User: My target is an IDEAL domain-containing protein, and my binder is a nanobody.

Target: MKEEGAMRSWAEELELENQLYTSQLNHFERNRAELNLKKLILTEIMVSHRDDSTYNSETFKAHFRLDQIAAKLKHLQSEEQVKMEEELLQKLYYNTLVLDRIKTISR

Starting nanobody: QVQLVESGGGLVQAGGSLRLSCAASGFSVRYSLMYWYRQAPGKEREWVAAIFTALGIIEYADSVKGRFTISRDNAKNTVYLQMNSLKPEDTAVYYCYVHQSGSYWGQGTQVTVSA

Structure prediction before any mutation:
Amino acid sequence: MKEEGAMRSWAEELELENQLYTSQLNHFERNRAELNLKKLILTEIMVSHRDDSTYNSETFKAHFRLDQIAAKLKHLQSEEQVKMEEELLQKLYYNTLVLDRIKTISR
Amino acid sequence: QVQLVESGGGLVQAGGSLRLSCAASGFSVRYSLMYWYRQAPGKEREWVAAIFTALGIIEYADSVKGRFTISRDNAKNTVYLQMNSLKPEDTAVYYCYVHQSGSYWGQGTQVTVSA
Repeated sequence: MKEEGAMRSWAEELELENQLYTSQLNHFERNRAELNLKKLILTEIMVSHRDDSTYNSETFKAHFRLDQIAAKLKHLQSEEQVKMEEELLQKLYYNTLVLDRIKTISR
Repeated sequence: QVQLVESGGGLVQAGGSLRLSCAASGFSVRYSLMYWYRQAPGKEREWVAAIFTALGIIEYADSVKGRFTISRDNAKNTVYLQMNSLKPEDTAVYYCYVHQSGSYWGQGTQVTVSA
């Protein structure tokens, strides 16, 4: 009884941690997807208007801050970012293994 | 609201193949440790396979290694179990399972392998 209550409390803590880890991972995934799409759209417009005398690509890039988009995307794809996300995934995986065992015992 | 729905079971001759599906809702399979279990008549439920997609972790029970393949389609939020070289011993109800703020089981899908 006391041990079951303590394990239920620990399970709740691990579940909250996993909600946080999942939220962080989803945020990175959505951010990469959004930045990739912005980059794609902007570069396609630049290509399709390259022969338009009323179009200035440097002004267009500056207006939408394409260099900042590219730099942020490069950071989100860096080895450091990948390693950090893998550490979150590992913590999420380990917590899940423990949660499965606790739920089996608490039955 | 977490739900798991298995499908793809049926009757098949020994040596045949089936592909089971587990459609998930209420959570993302991408960041979840997903399992297949099975329960033969008169036996306890036994683990078959597990997948944690984001780390590429895939594990199988010894009895199915080389014959079964677990996979997923994140866009469809679905996990699969490809069962090849089926044996009468594989006859069971197959269940998909996840831990997500609780333990969730699907309703199961019957697989029957005739000699």

What is the site like?

Advisor: It is mostly helical, drawing on target residues from T22 to R32 and from E85 to T104, plus R107 in a loop. Leucines and a tyrosine lie among polar and charged side chains. All structures and binding effects here are computed rather than measured. Numbering runs sequentially along each chain and follows no antibody scheme.

User: Could Y to H at position 31, in CDR1, give the binder a tighter hold on the target?

Advisor: No, a looser hold is predicted than for the parent, meaning the best design so far. Neither the start nor this variant has a reliable placement on the target, so contacts cannot explain the loss.

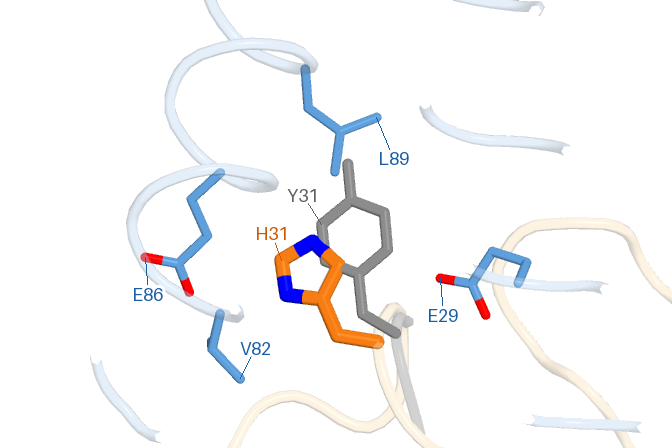
Y to H at position 31 near target E29, V82, E86 and L89, with the parent overlaid on the variant's pose, the old side chain gray, the new one orange and target residues blue. Only one of the repeated predictions is pictured each time, with dashes for its possible hydrogen bonds; the description keeps to bonds found in a majority of the models.

User: I'm thinking about Y to R at position 35, L to F at 55, I to W at 57 and S to N at 101. Worth it?

Advisor: Probably not; binding is predicted to fall. These swaps span all three CDR loops, and with the pose still uncertain, none can be singled out.

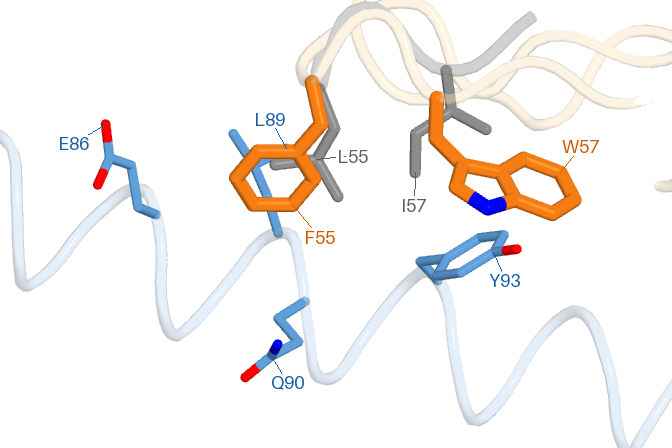
L to F at position 55 and I to W at 57, with target E86, L89, Q90 and Y93.

User: Is A to P at position 54, with I to P at 57, H to F at 99 and S to D at 101, a gain or a loss?

Advisor: Seemingly a loss in predicted binding. The prolines might constrain CDR2 awkwardly, but CDR3 changes too, and there is no dependable pose to consult.

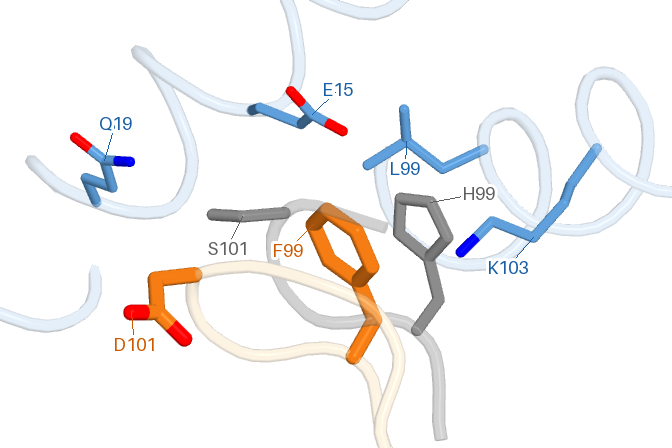
H to F at position 99 and S to D at 101, with target E15, Q19, L99 and K103.

User: Rate Y to H at position 31 plus H to Q at 99 as positive, negative or null for affinity.

Advisor: Negative, by the prediction. With CDR1 and CDR3 both altered, the binder still finds no clear placement, leaving the cause open.

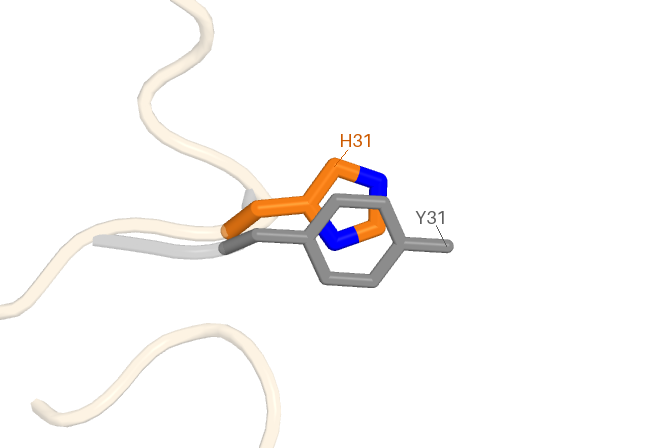
Y to H at position 31, with the parent overlaid on the variant's pose.

User: Could S to T at position 28 tighten the hold?

Advisor: No, the modelled hold stays similar. This CDR1 swap keeps a hydroxyl and adds a methyl group. The pose remains unresolved, and the start remains the parent.

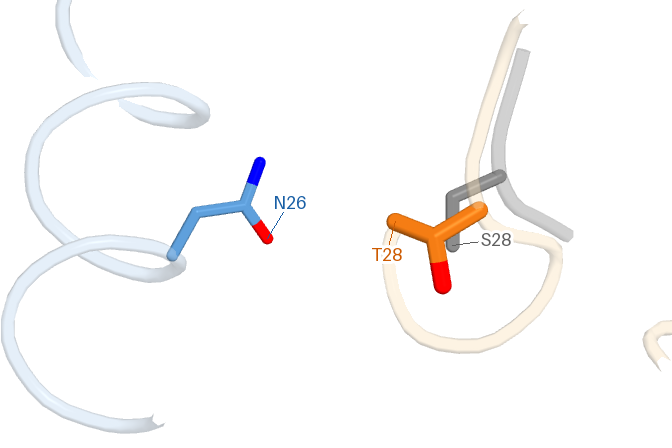
S to T at position 28, with target N26.

User: Is I to M at position 57 worth making?

Advisor: Probably not; weaker binding is expected. A branched CDR2 side chain becomes a more flexible one, but there are no trustworthy contacts to compare.

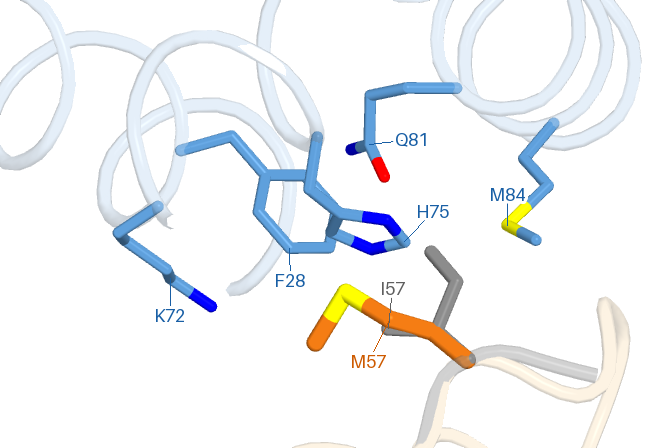
I to M at position 57, with the parent overlaid on the variant's pose near target F28, K72, H75, Q81 and M84.

User: Would you call F to R at position 52 a gain or a loss?

Advisor: A loss, as computed. An aromatic ring in CDR2 gives way to a positive charge, though where either sits on the target is uncertain.

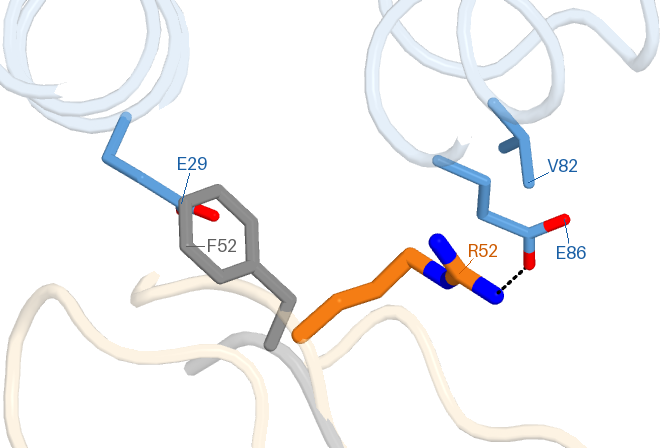
F to R at position 52, with the parent overlaid on the variant's pose near target E29, V82 and E86.

User: How does F to I at position 52 rate for affinity?

Advisor: Most likely negative, on this prediction. Isoleucine is hydrophobic too, so both losses here may reflect a need for phenylalanine's shape. No settled pose backs that inference.

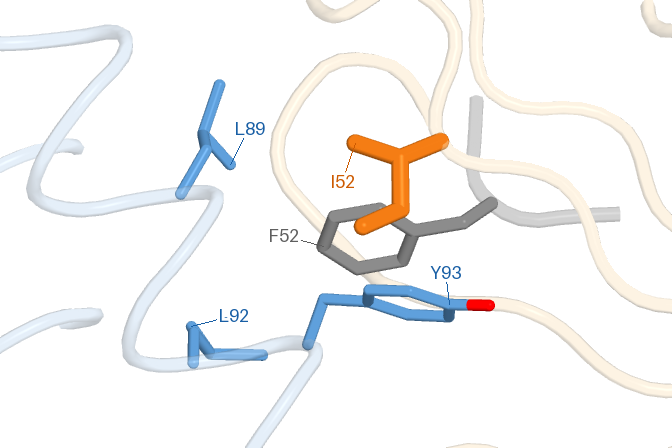
F to I at position 52, with target L89, L92 and Y93.

User: Could Y to E at position 31 strengthen the grip?

Advisor: No, the predicted grip is looser. CDR1 trades a ring for a negative charge, and the placement is again too doubtful to show why that matters.

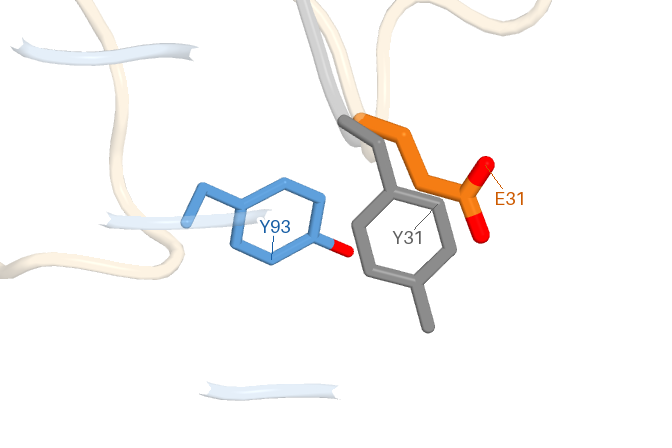
Y to E at position 31, with the parent overlaid on the variant's pose near target Y93.

User: What about V to I at position 29, A to G at 54, I to T at 58 and H to Q at 99? Worth it?

Advisor: Probably, yes. A gain in binding is predicted, and this variant becomes the parent. A credible pose now emerges: Q99 in CDR3 rests against target D100 and K103, a charged patch that plausibly suits its polar amide. G54 in CDR2 just grazes target L89, while the binder's I29 and T58 make no lasting contact.

No single swap earns the credit. Indeed, Q99 also appears alongside H31 in an earlier losing variant.

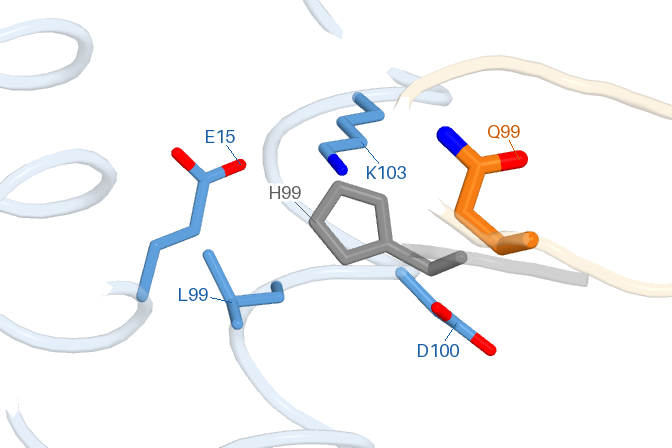
H to Q at position 99, with target E15, L99, D100 and K103.

User: On this parent, is Y to H at position 31 a gain or a loss?

Advisor: Seemingly a large loss in predicted binding. The parent's Y31 nestles against target T22, L25, L89 and L92, whereas the variant has no reliable pose. The smaller, more polar histidine may cover that largely hydrophobic patch too poorly in this background, so Y31 stays.

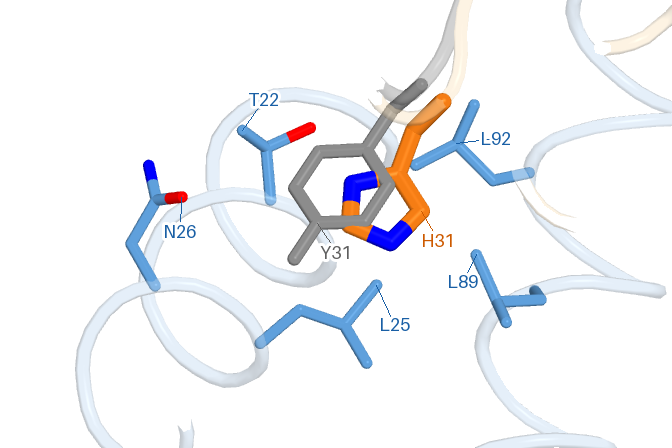
Y to H at position 31, with the variant overlaid on the parent's pose near target T22, L25, N26, L89 and L92.

User: Rate T to A at position 53 for affinity.

Advisor: Positive, by the prediction, and the swap is carried forward. Neither side chain at this CDR2 position touches the target consistently. However, the binder's Y31 gains packing and a hydrogen bond with target N26, suggesting that the smaller alanine helps indirectly by letting the loops settle differently.

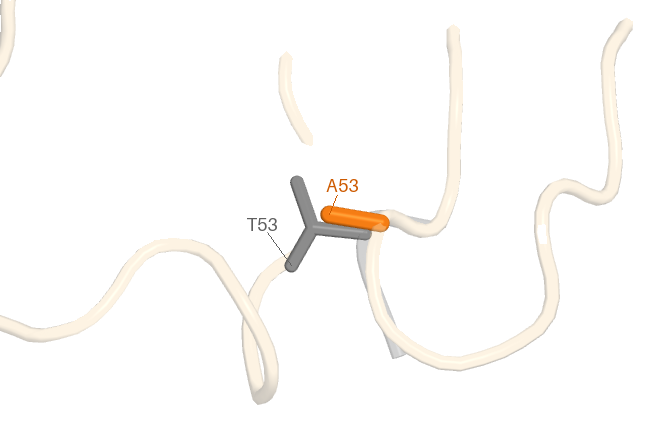
T to A at position 53 of the binder.

User: Could Y to M at position 31 with L to Y at 33 give a tighter hold?

Advisor: No, the computed hold stays similar, and the parent is kept. In CDR1, M31 retains packing against target T22, L25, N26 and L92 and adds E29, but loses L89 and the hydrogen bond to N26. Y33 keeps leucine's contact with target T96 and also reaches Y93.

Elsewhere, binder S28 gains a hydrogen bond to target E29, binder R30 meets target L89, and binder L55 meets target Y93. Gains and losses may simply cancel.

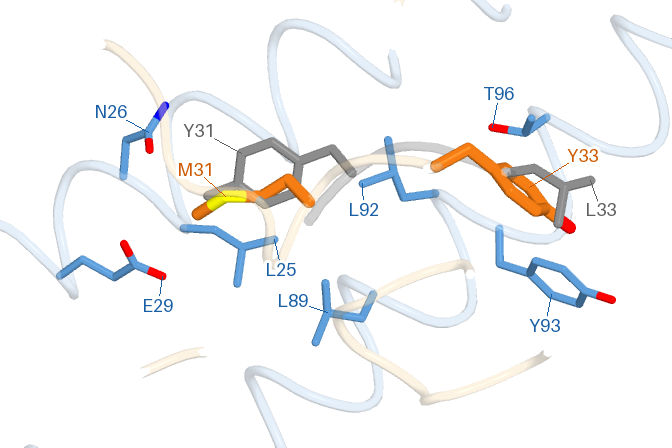
Y to M at position 31 and L to Y at 33, with target L25, N26, E29, L89, L92, Y93 and T96.

User: I'm considering S to Y at position 101. Worth it?

Advisor: Probably, yes. Binding is expected to improve, making this the new parent. Neither residue at this CDR3 position holds a stable contact with the target, so the benefit looks indirect. Binder Q99 gains a hydrogen bond to the backbone of target D100, while binder Q100 and L33 now lean on target T96 and L97, respectively. The bulkier tyrosine may favor a loop shape that presents its neighbors better.

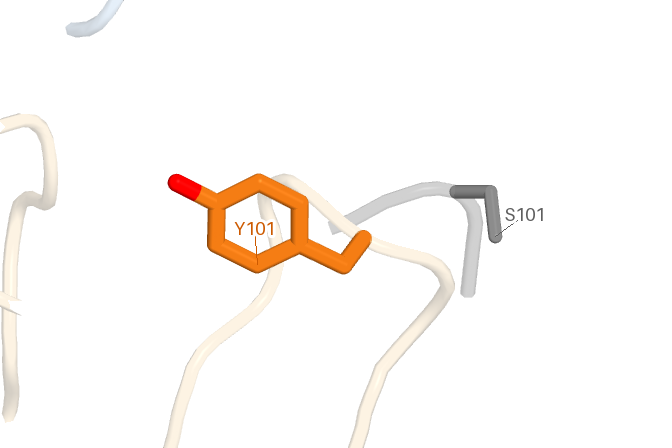
S to Y at position 101 of the binder.

User: Gain or loss for Y to N at position 31, L to R at 33, F to Y at 52 and G to Y at 54?

Advisor: A large loss, as modelled, so the parent stands. In the parent, Y31 lies against target T22, L25, L89 and L92 and hydrogen-bonds to N26. Binder L33 meets target T96 and L97, binder F52 covers target L89, L92 and Y93, and binder G54 brushes target L89.

The variant no longer docks convincingly. Added polarity, charge and bulk in CDR1 and CDR2 may spoil the fit to this mostly hydrophobic surface, though the swaps cannot be judged separately.

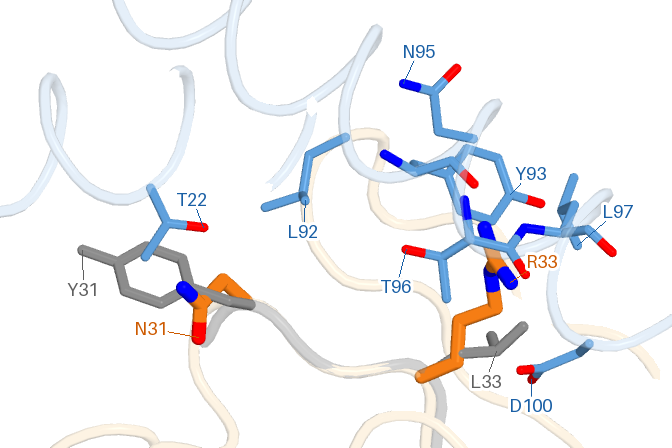
Y to N at position 31 and L to R at 33, with the variant overlaid on the parent's pose near target T22, L92, Y93, T96 and L97.

User: Rate I to V at position 29 together with Y to H at 31.

Advisor: Most likely positive for predicted affinity, and both CDR1 swaps are kept. Position 29 makes no sustained target contact either way. H31 preserves tyrosine's packing against target T22, L25 and L92, gives up N26 and L89, and hydrogen-bonds to target E29, whose carboxylate is a natural partner for a histidine NH.

Every earlier variant with H31 loses, including those with V29, so valine alone cannot explain the reversal. Histidine's fit probably depends on the surrounding loops, which now also carry A53 and Y101.

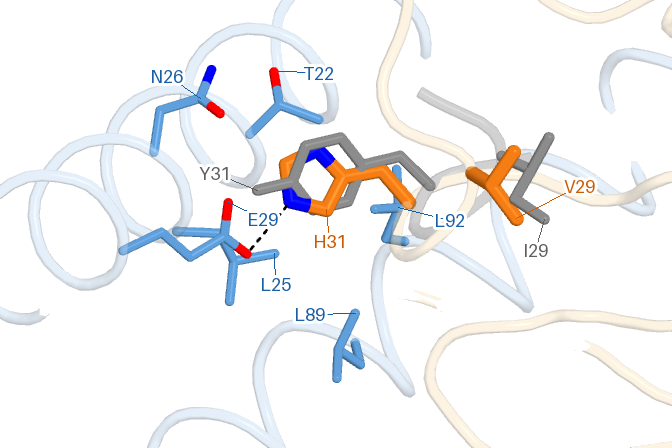
Y to H at position 31 and I to V at 29, with target T22, L25, N26, E29, L89 and L92.

User: Which design comes out best overall?

Advisor: That last variant, which has a confidently modelled interface and is predicted to bind far better than the start. It carries Y to H at position 31, T to A at 53, A to G at 54, I to T at 58, H to Q at 99 and S to Y at 101.

Final nanobody: QVQLVESGGGLVQAGGSLRLSCAASGFSVRHSLMYWYRQAPGKEREWVAAIFAGLGITEYADSVKGRFTISRDNAKNTVYLQMNSLKPEDTAVYYCYVQQYGSYWGQGTQVTVSA

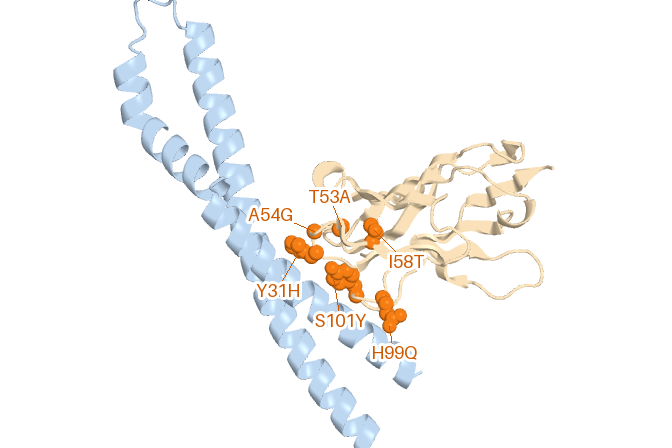
The whole final complex, with the target pale blue, the binder pale orange and side chains that differ from the start as orange spheres.

User: What does this target want from a binder?

Advisor: The predictions favor a hydrophobic center with polar partners around it. In the center, binder F52 covers target L89, L92 and Y93. Aliphatic side chains support it: L55 against target E86, L89 and Q90, I57 against target Y93, and L33 against target T96.

On one side, binder position 31 needs to pack against target T22, L25 and L92, preferably with a ring that can also hydrogen-bond. Binder R30 forms salt bridges with target E29 and E85, despite the like charge of target R32 nearby.

On the other side, neutral polar groups meet the target's charges. Binder Q99 engages target D100 and K103, binder Y35 hydrogen-bonds to target D100, and binder Y97 and S103 hydrogen-bond to target R107. Away from direct contact, the predictions also favor A53 and Y101 in the binder.

They disfavor arginine or isoleucine at binder position 52, methionine at 57 and glutamate at 31, at least in the starting background, as well as crowding the center with polar or bulky swaps together. Avoid assuming that a swap behaves alike in every parent: histidine at 31 belongs both to a large predicted loss and to the best design.